# Tuning an antibody Fv against a Microbacterium Vgr OB-fold

A tryptophan sits on a strand of this site, among loops carrying leucine, proline and charged residues. The target is a Gp5/Type VI secretion system Vgr protein OB-fold domain-containing protein from Microbacterium, possibly just one domain of it.

Target: MPLHRATVLDSADPLGLGRLSVDVPSVGVASIWALPVIPFGARRHRPPEPGTAVWIEFEEGDLSRPVVLGTIPTPE

Starting Fv: VH: QVQLQQSGTELMRPGASVKISCKAFGYNVTDSAMNWMKQRPGQGLDWIGYILYYNDKTTNNRKFKGKATLTVDRSSSTAYMELSSLTSEDSAVYYCARMLLSQVYFDYWGQGTLVTVSA VL: DIVLTQSPTYLAVSLGQRATISCRASESVSSSSNNYLHWYQQKPGQPPKLLIYRASNLESGIPARFSGSGSRTDFTLTINPVETDDVATYYCQQVRSQPFTFGSGTKLEIK

This is the structural model for those sequences.
């Protein structure tokens, strides 16, 4: 499954499901709500700030089912 | 072709209950919520609530708590809304509308179901 | 609950001219760079139809003469030029906060 680069827009999920709104220019979709993957044993963390670069995939290639895999590190 | 087909007009007496259906065609309902709206004649729209097909989770506008009960049958791709203890205040057109989980807007609507409650 | 107030309630516009419809929210319906405000068109005897989502994005199949703008509490739907097919009632909707709410409606007529 191909990875896509995306940018976080918002974390105030109107459905209260803990999702992130992201822009995904590689597939031409904007402001879609994606669930983040939570690693085993991970504590709940502050959502990433708007503008954070992230990796996403689409479940079974379905553009309506985005999943955020993690942040793309910022070079120093 | 995405389509939502609602059940037909309901003529009801006060105190009765009515169950309205909304059958979905042309898409996989799993990744969606079905929203319900009320519109009284010549008036605006009230959001009743939604139900997630994935896990049957509902969220209702408190204005309709105890009035409207939302259910789904995933095998038939049909959503239901039951209105209980009907009064004349419940006379309205009721709409179902699709909301994909990745989007929070109502892109396809059913044709509406008229419910009339009279003595 | 977020109250959406539309103005005007009734709008009569000459064919070929510009129609402007306002939606004002009782509190911000924006978060970060997202505007959680949508516009719908409803013709008599029909369900609402999505026109504009997230304030300014044109829904697929909607003519380019429809446009939207605004942020936070003040939003505008513009129809330019107005055509006979545009006779309808227009509603804004916010989905920033539950319960989701609709505006009071604006009925557009050709004068």
């Amino acid at each position: 499954m191909p990875l896509h680069r995306a940018t976080v827009l918002d974390s105030a999920d109107p459905l209260g499901l803990g999702r992130l709104s992201v822009d995904v220019p590689s597939v031409g979709v904007a402001s879609i709500w994606a669930l983040p993957v939570i690693p085993f044993g991970a504590r709940r963390h502050r959502p990433p700030e708007p503008g954070t670069a992230v990796w996403i995939e689409f479940e079974e290639g379905d553009l309506s089912r985005p999943v955020v895999l993690g942040t793309i590190p910022t070079p120093e | 072709q995405v389509q939502l087909q609602q059940s037909g007009t309901e003529l009801m007496r006060p105190g009765a209950s009515v169950k309205i259906s909304c059958k979905a065609f042309g898409y996989n309902v799993t990744d969606s919520a079905m929203n319900w709206m009320k519109q009284r004649p010549g008036q605006g729209l009230d959001w009743i609530g939604y139900i997630l097909y994935y896990n049957d989770k509902t969220t209702n506008n408190r204005k309709f708590k105890g009035k409207a009960t939302l259910t789904v049958d995933r095998s038939s791709s049909t959503a239901y809304m039951e209105l209980s203890s009907l009064t004349s205040e419940d006379s309205a057109v009721y709409y179902c509308a699709r909301m994909l989980l990745s989007q929070v807007y109502f892109d396809y609507w059913g044709q509406g179901t008229l419910v009339t409650v009279s003595a | 609950d977020i109250v959406l107030t539309q103005s005007p309630t009734y709008l009569a516009v000459s064919l070929g001219q510009r129609a402007t419809i306002s939606c004002r929210a009782s509190e911000s319906v924006s978060s970060s760079s997202n505007n959680y405000l949508h516009w719908y068109q409803q013709k008599p005897g029909q369900p609402p139809k999505l026109l504009i989502y997230r304030a300014s994005n044109l829904e697929s199949g909607i003519p380019a003469r429809f446009s939207g703008s605004g942020s936070r509490t003040d939003f505008t739907l513009t129809i330019n030029p107005v055509e006979t097919d545009d006779v309808a009632t227009y509603y804004c909707q916010q989905v920033r906060s539950q319960p989701f709410t609709f505006g009071s409606g604006t009925k557009l007529e050709i004068k």

Every structure and outcome here is computed, and none has been measured. HC and LC mark the binder's heavy and light chains, numbered sequentially along each chain. Each step mutates the running best, initially the starting Fv.

## 1. HC S102Q and LC V95D

HC S102, in CDR-H3, pairs backbones with target W33, hydrogen-bonds to the target S64 backbone and packs against target S64 and P66. LC V95 grazes target P14. The variant's predicted affinity comes out behind the running best, so it is dropped.

HC Q102 keeps the pairing and reaches target I32, but loses the bond to target S64. LC D95 still only grazes the proline. Either polar side chain may suit its nonpolar neighbours poorly.

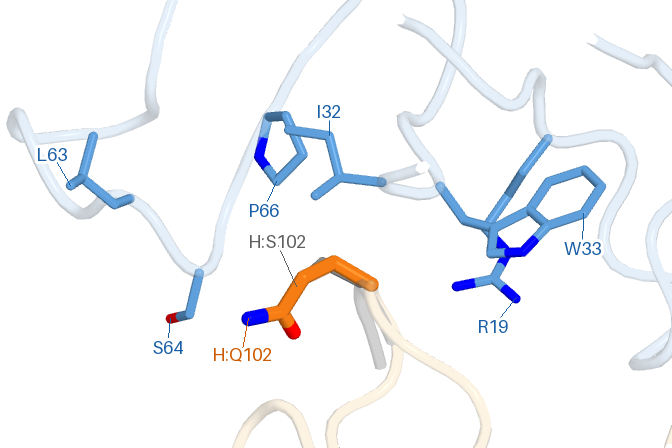
HC S102Q near target I32, W33, S64 and P66, with the old side chain gray, the new one orange and target residues blue. In every panel, a dashed line is a polar contact in that particular model; the text follows the consensus of the predictions, so the two can differ.

## 2. HC K57E and HC V104D

HC K57 skims target L15 and L17, while HC V104 skims target P14, L15, R19 and W33. Probably, these mutations leave the binder holding the target more tightly. Both carry forward.

HC D104 packs against target W33 and hydrogen-bonds to it, while HC E57 remains peripheral. A carboxylate is a good partner for the indole NH, making HC V104D the likelier contributor, though it is not tested alone.

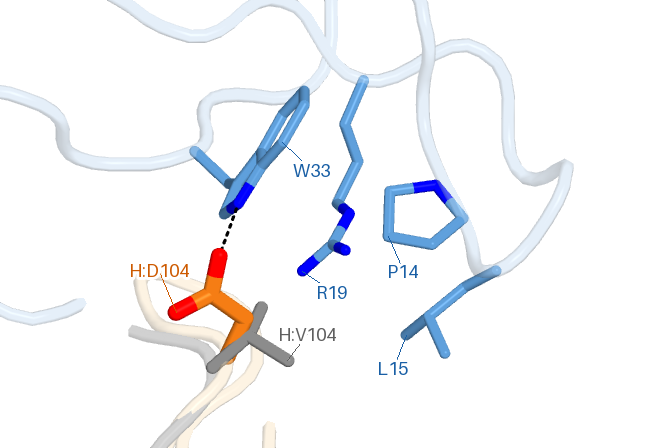
HC V104D beside target P14, L15, R19 and W33.

## 3. LC S32A and LC Y36W

LC S32 hydrogen-bonds to the target L9 backbone and rests against target D10. LC Y36 hydrogen-bonds to target D10 and leans on target W33. Carrying both mutations, the binder is predicted to bind worse, and neither is kept.

LC W36 packs against target P14 and W33, and LC A32 makes only glancing contact. LC N34 switches from target S21 and S31 to target D10. The new packing apparently cannot repay the loss of the hydroxyl bonds.

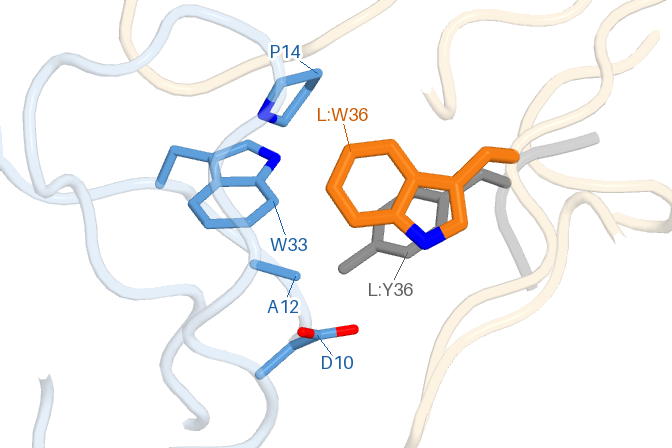
LC Y36W among target D10, A12, P14 and W33.

## 4. HC D31S and HC S102V

HC D31 forms a salt bridge with target R65 but lies near the like charge of target E59. HC S102 retains its starting contacts with target W33, S64 and P66. Against the target, the modelled variant performs on par with the running best, which stays.

HC S31 still touches target R65, shedding both attraction and repulsion. HC V102 trades the bond to target S64 for packing against target I32. These gains and losses may cancel.

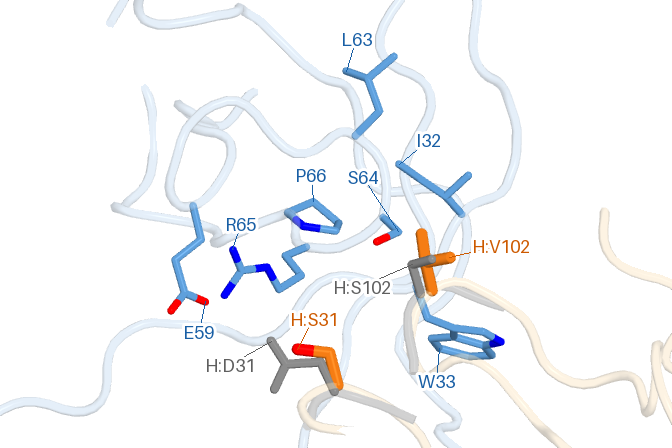
HC S102V and HC D31S with target I32, W33, E59, S64, R65 and P66.

## 5. HC S102I and LC S32G

HC S102 lies against target S64 and P66, and LC S32 against target D10; each also bonds to the target backbone. The computed verdict on this pair is beneficial, and both carry forward.

HC I102 packs against target I32, S64 and P66 and stays paired with target W33. Glutamine and valine reach the same residues, but isoleucine may offer a better nonpolar fit. LC G32 bonds to target D10 through its backbone, and LC S33 now pairs backbones with target L9, suggesting that glycine lets CDR-L1 settle closer. The credit cannot be divided.

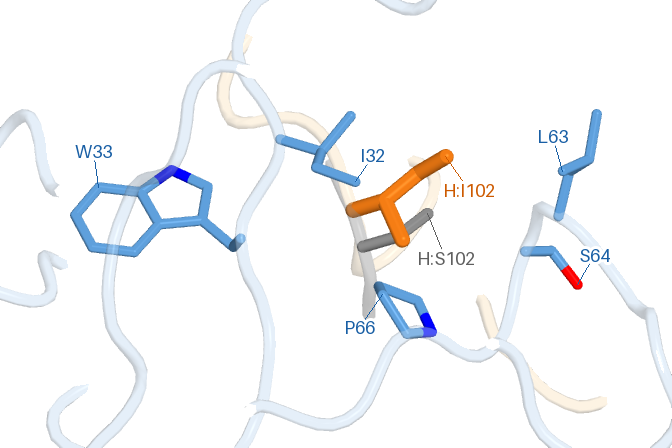
HC S102I beside target I32, W33, L63, S64 and P66.

## 6. LC N34S and LC Q98R

LC N34 hydrogen-bonds to target S21, and LC Q98 to the target P14 backbone. Predicted affinity falls behind the running best, so the pair is discarded.

LC S34 seems too short to engage target S21. LC R54 takes over that partner, giving up its bond to target S31. LC R98 keeps the backbone bond and adds contact with target L15, so the clearer disruption is around LC 34, though either mutation could contribute.

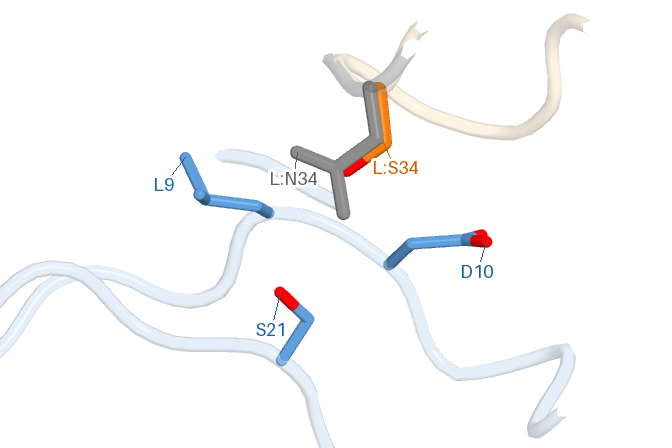
LC N34S near target L9, D10 and S21.

## 7. LC R54S and LC Q98W

LC R54, in CDR-L2, hydrogen-bonds to target S31, while LC Q98 holds the target P14 backbone. The mutations probably leave the binder gripping less tightly, and are not kept.

LC S54 has no lasting contact with the target. LC W98 preserves the backbone bond and covers target P14 and L15, but LC G32 loses its bond to target D10. The arginine's reach may matter more than the added aromatic surface.

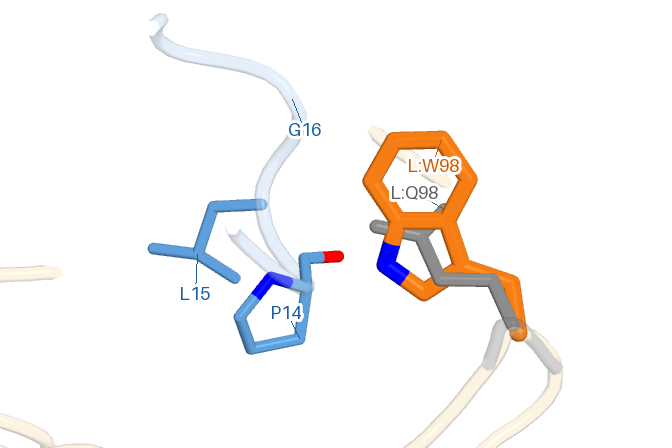
LC Q98W beside target P14, L15 and G16.

## 8. LC N34F and LC F100W

LC N34 bonds to target S21, and LC F100 rests on target P14. With both mutations, the binder is expected to bind worse than the running best, which stands.

LC W100 spans target P14 and L15. LC F34 packs against target L9, D10 and S21 without the hydrogen bond, and LC S33 loses its pairing with target L9. A rigid ring at LC 34 may push CDR-L1 out of place.

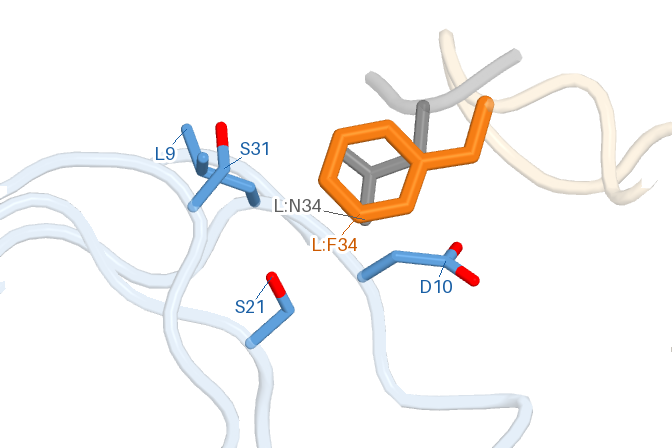
LC N34F among target L9, D10, S21 and S31.

## 9. HC L52F and LC S33M

HC L52 brushes target L17. LC S33 packs and pairs backbones with target L9. In the prediction, the variant performs about as well as the running best and is not adopted.

HC F52 packs against target L17, and LC M33 reaches target P50 with its pairing intact. LC G32 and LC Y36 lose some contact with target D10, which may offset the extra packing.

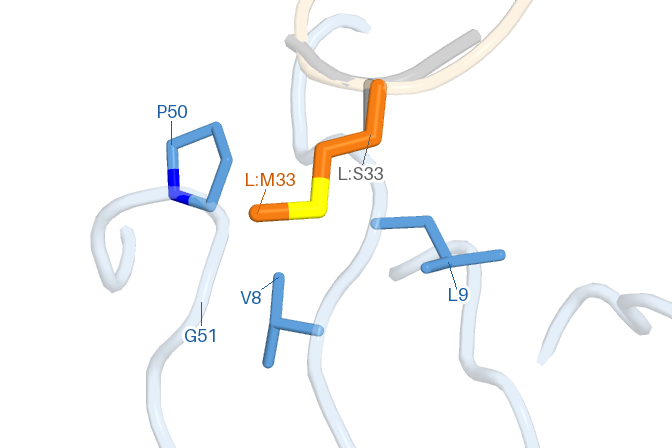
LC S33M near target V8, L9, P50 and G51.

## 10. HC Y50M and HC D104E

HC Y50 lies against target L15, and HC D104 hydrogen-bonds to target W33. The computed verdict is detrimental, so both are dropped.

HC M50 and HC E104 preserve those contacts, which therefore do not explain the result. Elsewhere, LC G32 loses its bond to target D10 and LC F100 leaves target P14, perhaps reflecting a small shift in fit.

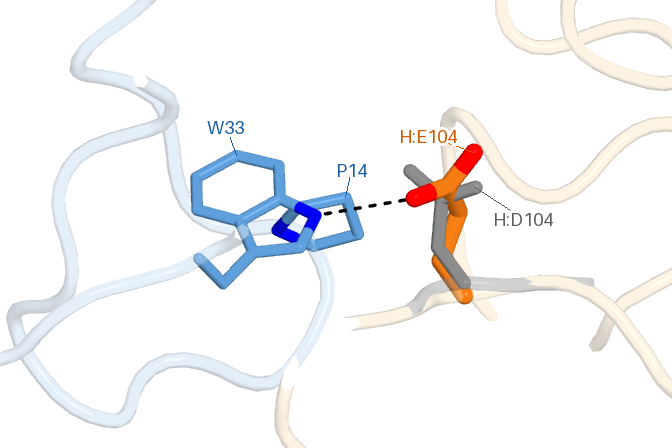
HC D104E beside target P14 and W33.

## 11. HC Q103R and LC F100W

HC Q103 only skims target R19 and W33, while LC F100 packs against target P14. The variant's predicted affinity comes out ahead, and it becomes the running best.

HC R103 reaches the target A30 backbone with a hydrogen bond, LC W100 covers target P14 and L15, and HC D31 gains a bond to target S64. The same tryptophan appears in step 8, so its partner mutation seems decisive: LC N34F may hurt, HC Q103R may help, or both.

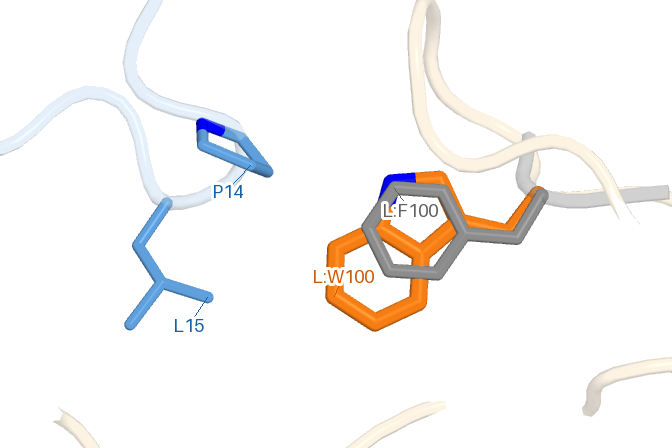
LC F100W against target P14 and L15.

## 12. LC N34L and LC V95I

LC N34 now touches target D10 as well as bonding to target S21. LC V95 grazes target P14. Probably, the mutations leave the binder attached just as tightly, and the running best is unchanged.

LC L34 packs against target L9 and D10, and LC I95 against target P14. The bond to target S21 thus looks replaceable. Leucine may fit where serine is too small and phenylalanine too bulky, although LC I95 could mask a cost.

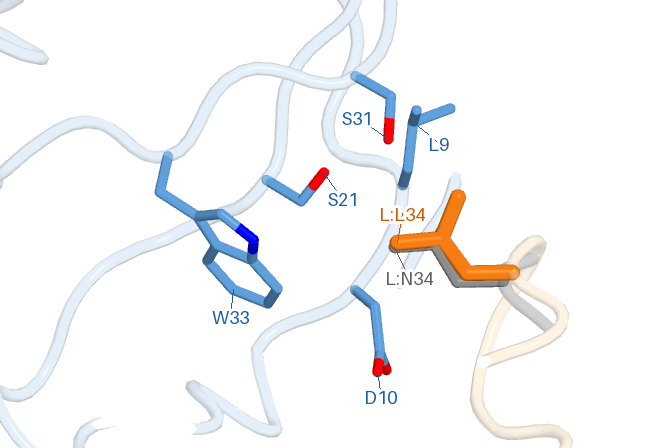
LC N34L among target L9, D10, S21, S31 and W33.

## 13. LC G32V and LC R54S

The LC G32 backbone bonds to target D10, and LC R54 to target S31. Carrying these mutations, the binder is predicted to bind far worse. Neither is kept.

Both new residues lack stable target contact. LC S33 loses its backbone pairing with target L9, and the bonds from LC N34 to target S21 and HC D104 to target W33 disappear. The drop is larger than with LC R54S in step 7, suggesting that branched valine distorts a loop shape that glycine permits.

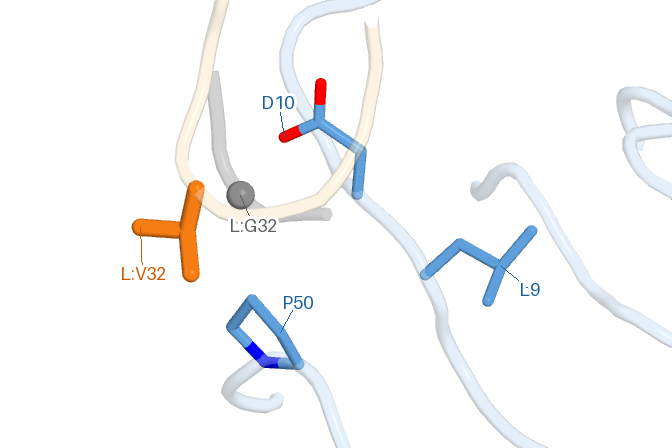
LC G32V near target L9, D10 and P50.

## 14. LC S33L and LC V95I

LC S33 pairs backbones with target L9, and LC V95 sits at the edge of target P14. Against the target, the variant is computed to perform level with the running best, which stays.

LC L33 keeps the pairing and adds target P50, while LC I95 packs against target P14. As with methionine in step 9, LC 33 seems to contribute mainly through its backbone.

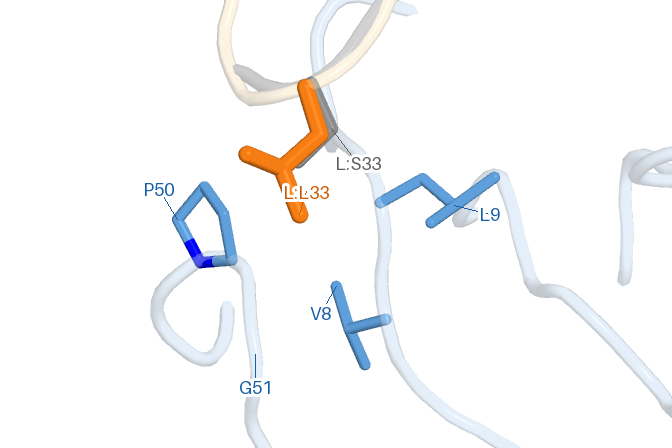
LC S33L near target V8, L9, P50 and G51.

## 15. HC L101F and LC Y36F

The HC L101 backbone bonds to target R19. LC Y36 hydrogen-bonds to target D10 and packs against target D10 and W33. The predicted verdict is strongly detrimental, and the pair is discarded.

HC F101 keeps its bond and adds packing against target L15, L17, R19 and L35. LC F36 packs well but has no hydroxyl for target D10, and LC G32 also loses that partner. Leaving the carboxylate short of donors is a plausible cause, though crowding by HC F101 remains possible.

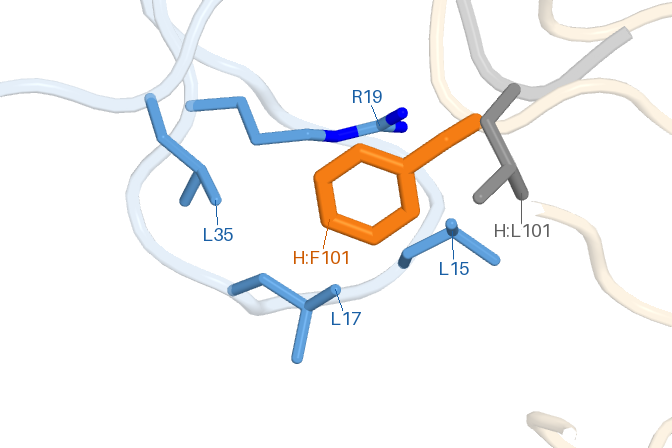
HC L101F among target L15, L17, R19 and L35.

## 16. HC R103L and LC Y36Q

HC R103 bonds to the target A30 backbone, while LC Y36 bridges target D10 and W33. Predicted affinity comes out far behind the running best, so neither mutation stays.

HC L103 cannot make the arginine's bond and merely brushes target W33. LC Q36 makes only faint contacts, and LC G32 and LC S33 lose their backbone bonds. Each replacement of LC Y36 loses its bond to target D10, suggesting that both ring and hydroxyl matter, although none is tested alone.

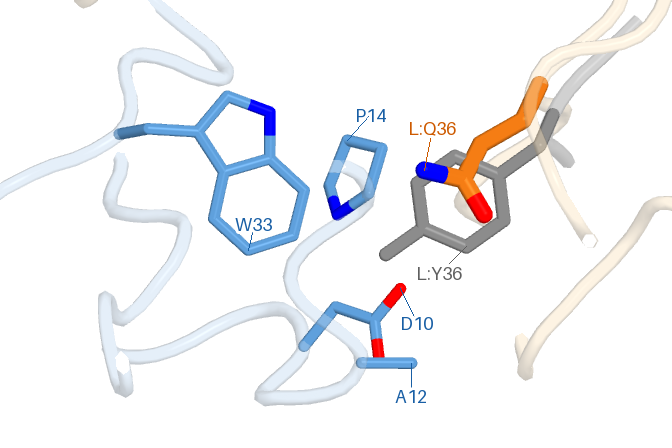
LC Y36Q near target D10, A12, P14 and W33.

## The resulting design

The overall best comes from step 11 and carries HC K57E, S102I, Q103R and V104D with LC S32G and F100W. Its predicted binding is far better than that of the start, and its interface is modelled with confidence.

Final Fv: VH: QVQLQQSGTELMRPGASVKISCKAFGYNVTDSAMNWMKQRPGQGLDWIGYILYYNDETTNNRKFKGKATLTVDRSSSTAYMELSSLTSEDSAVYYCARMLLIRDYFDYWGQGTLVTVSA VL: DIVLTQSPTYLAVSLGQRATISCRASESVSSGSNNYLHWYQQKPGQPPKLLIYRASNLESGIPARFSGSGSRTDFTLTINPVETDDVATYYCQQVRSQPWTFGSGTKLEIK

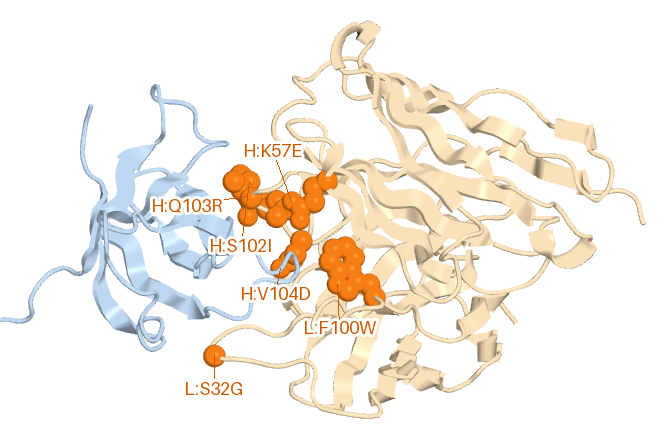
The final complex, with the target pale blue, the binder pale orange and side chains that differ from the start as orange spheres.

## What this target wants

Around target W33, the predictions favor a CDR-H3 with isoleucine at HC 102, paired with the strand and packed against target I32 and P66. Beside it, they favor arginine at HC 103 for the target A30 backbone and aspartate at HC 104 for the indole.

Around target L9 and D10, they favor tyrosine at LC 36 and glycine at LC 32, with the LC 33 backbone free to pair. LC 34 suits a medium side chain such as asparagine or leucine, and LC 54 an arginine reaching target S31. Target P14 and L15 accept aromatic cover from HC Y50 and LC W100, with LC Q98 bonding to the proline's backbone.

The predictions disfavor variants that remove the LC 36 hydroxyl, put valine at LC 32 or shorten LC 54. Extra bulk at HC 52, LC 33 or LC 95 brings no clear computed gain. Since all mutations come in pairs, these preferences are inferences, but added packing repeatedly fails to make up for a disturbed hydrogen-bond network around target L9 and D10.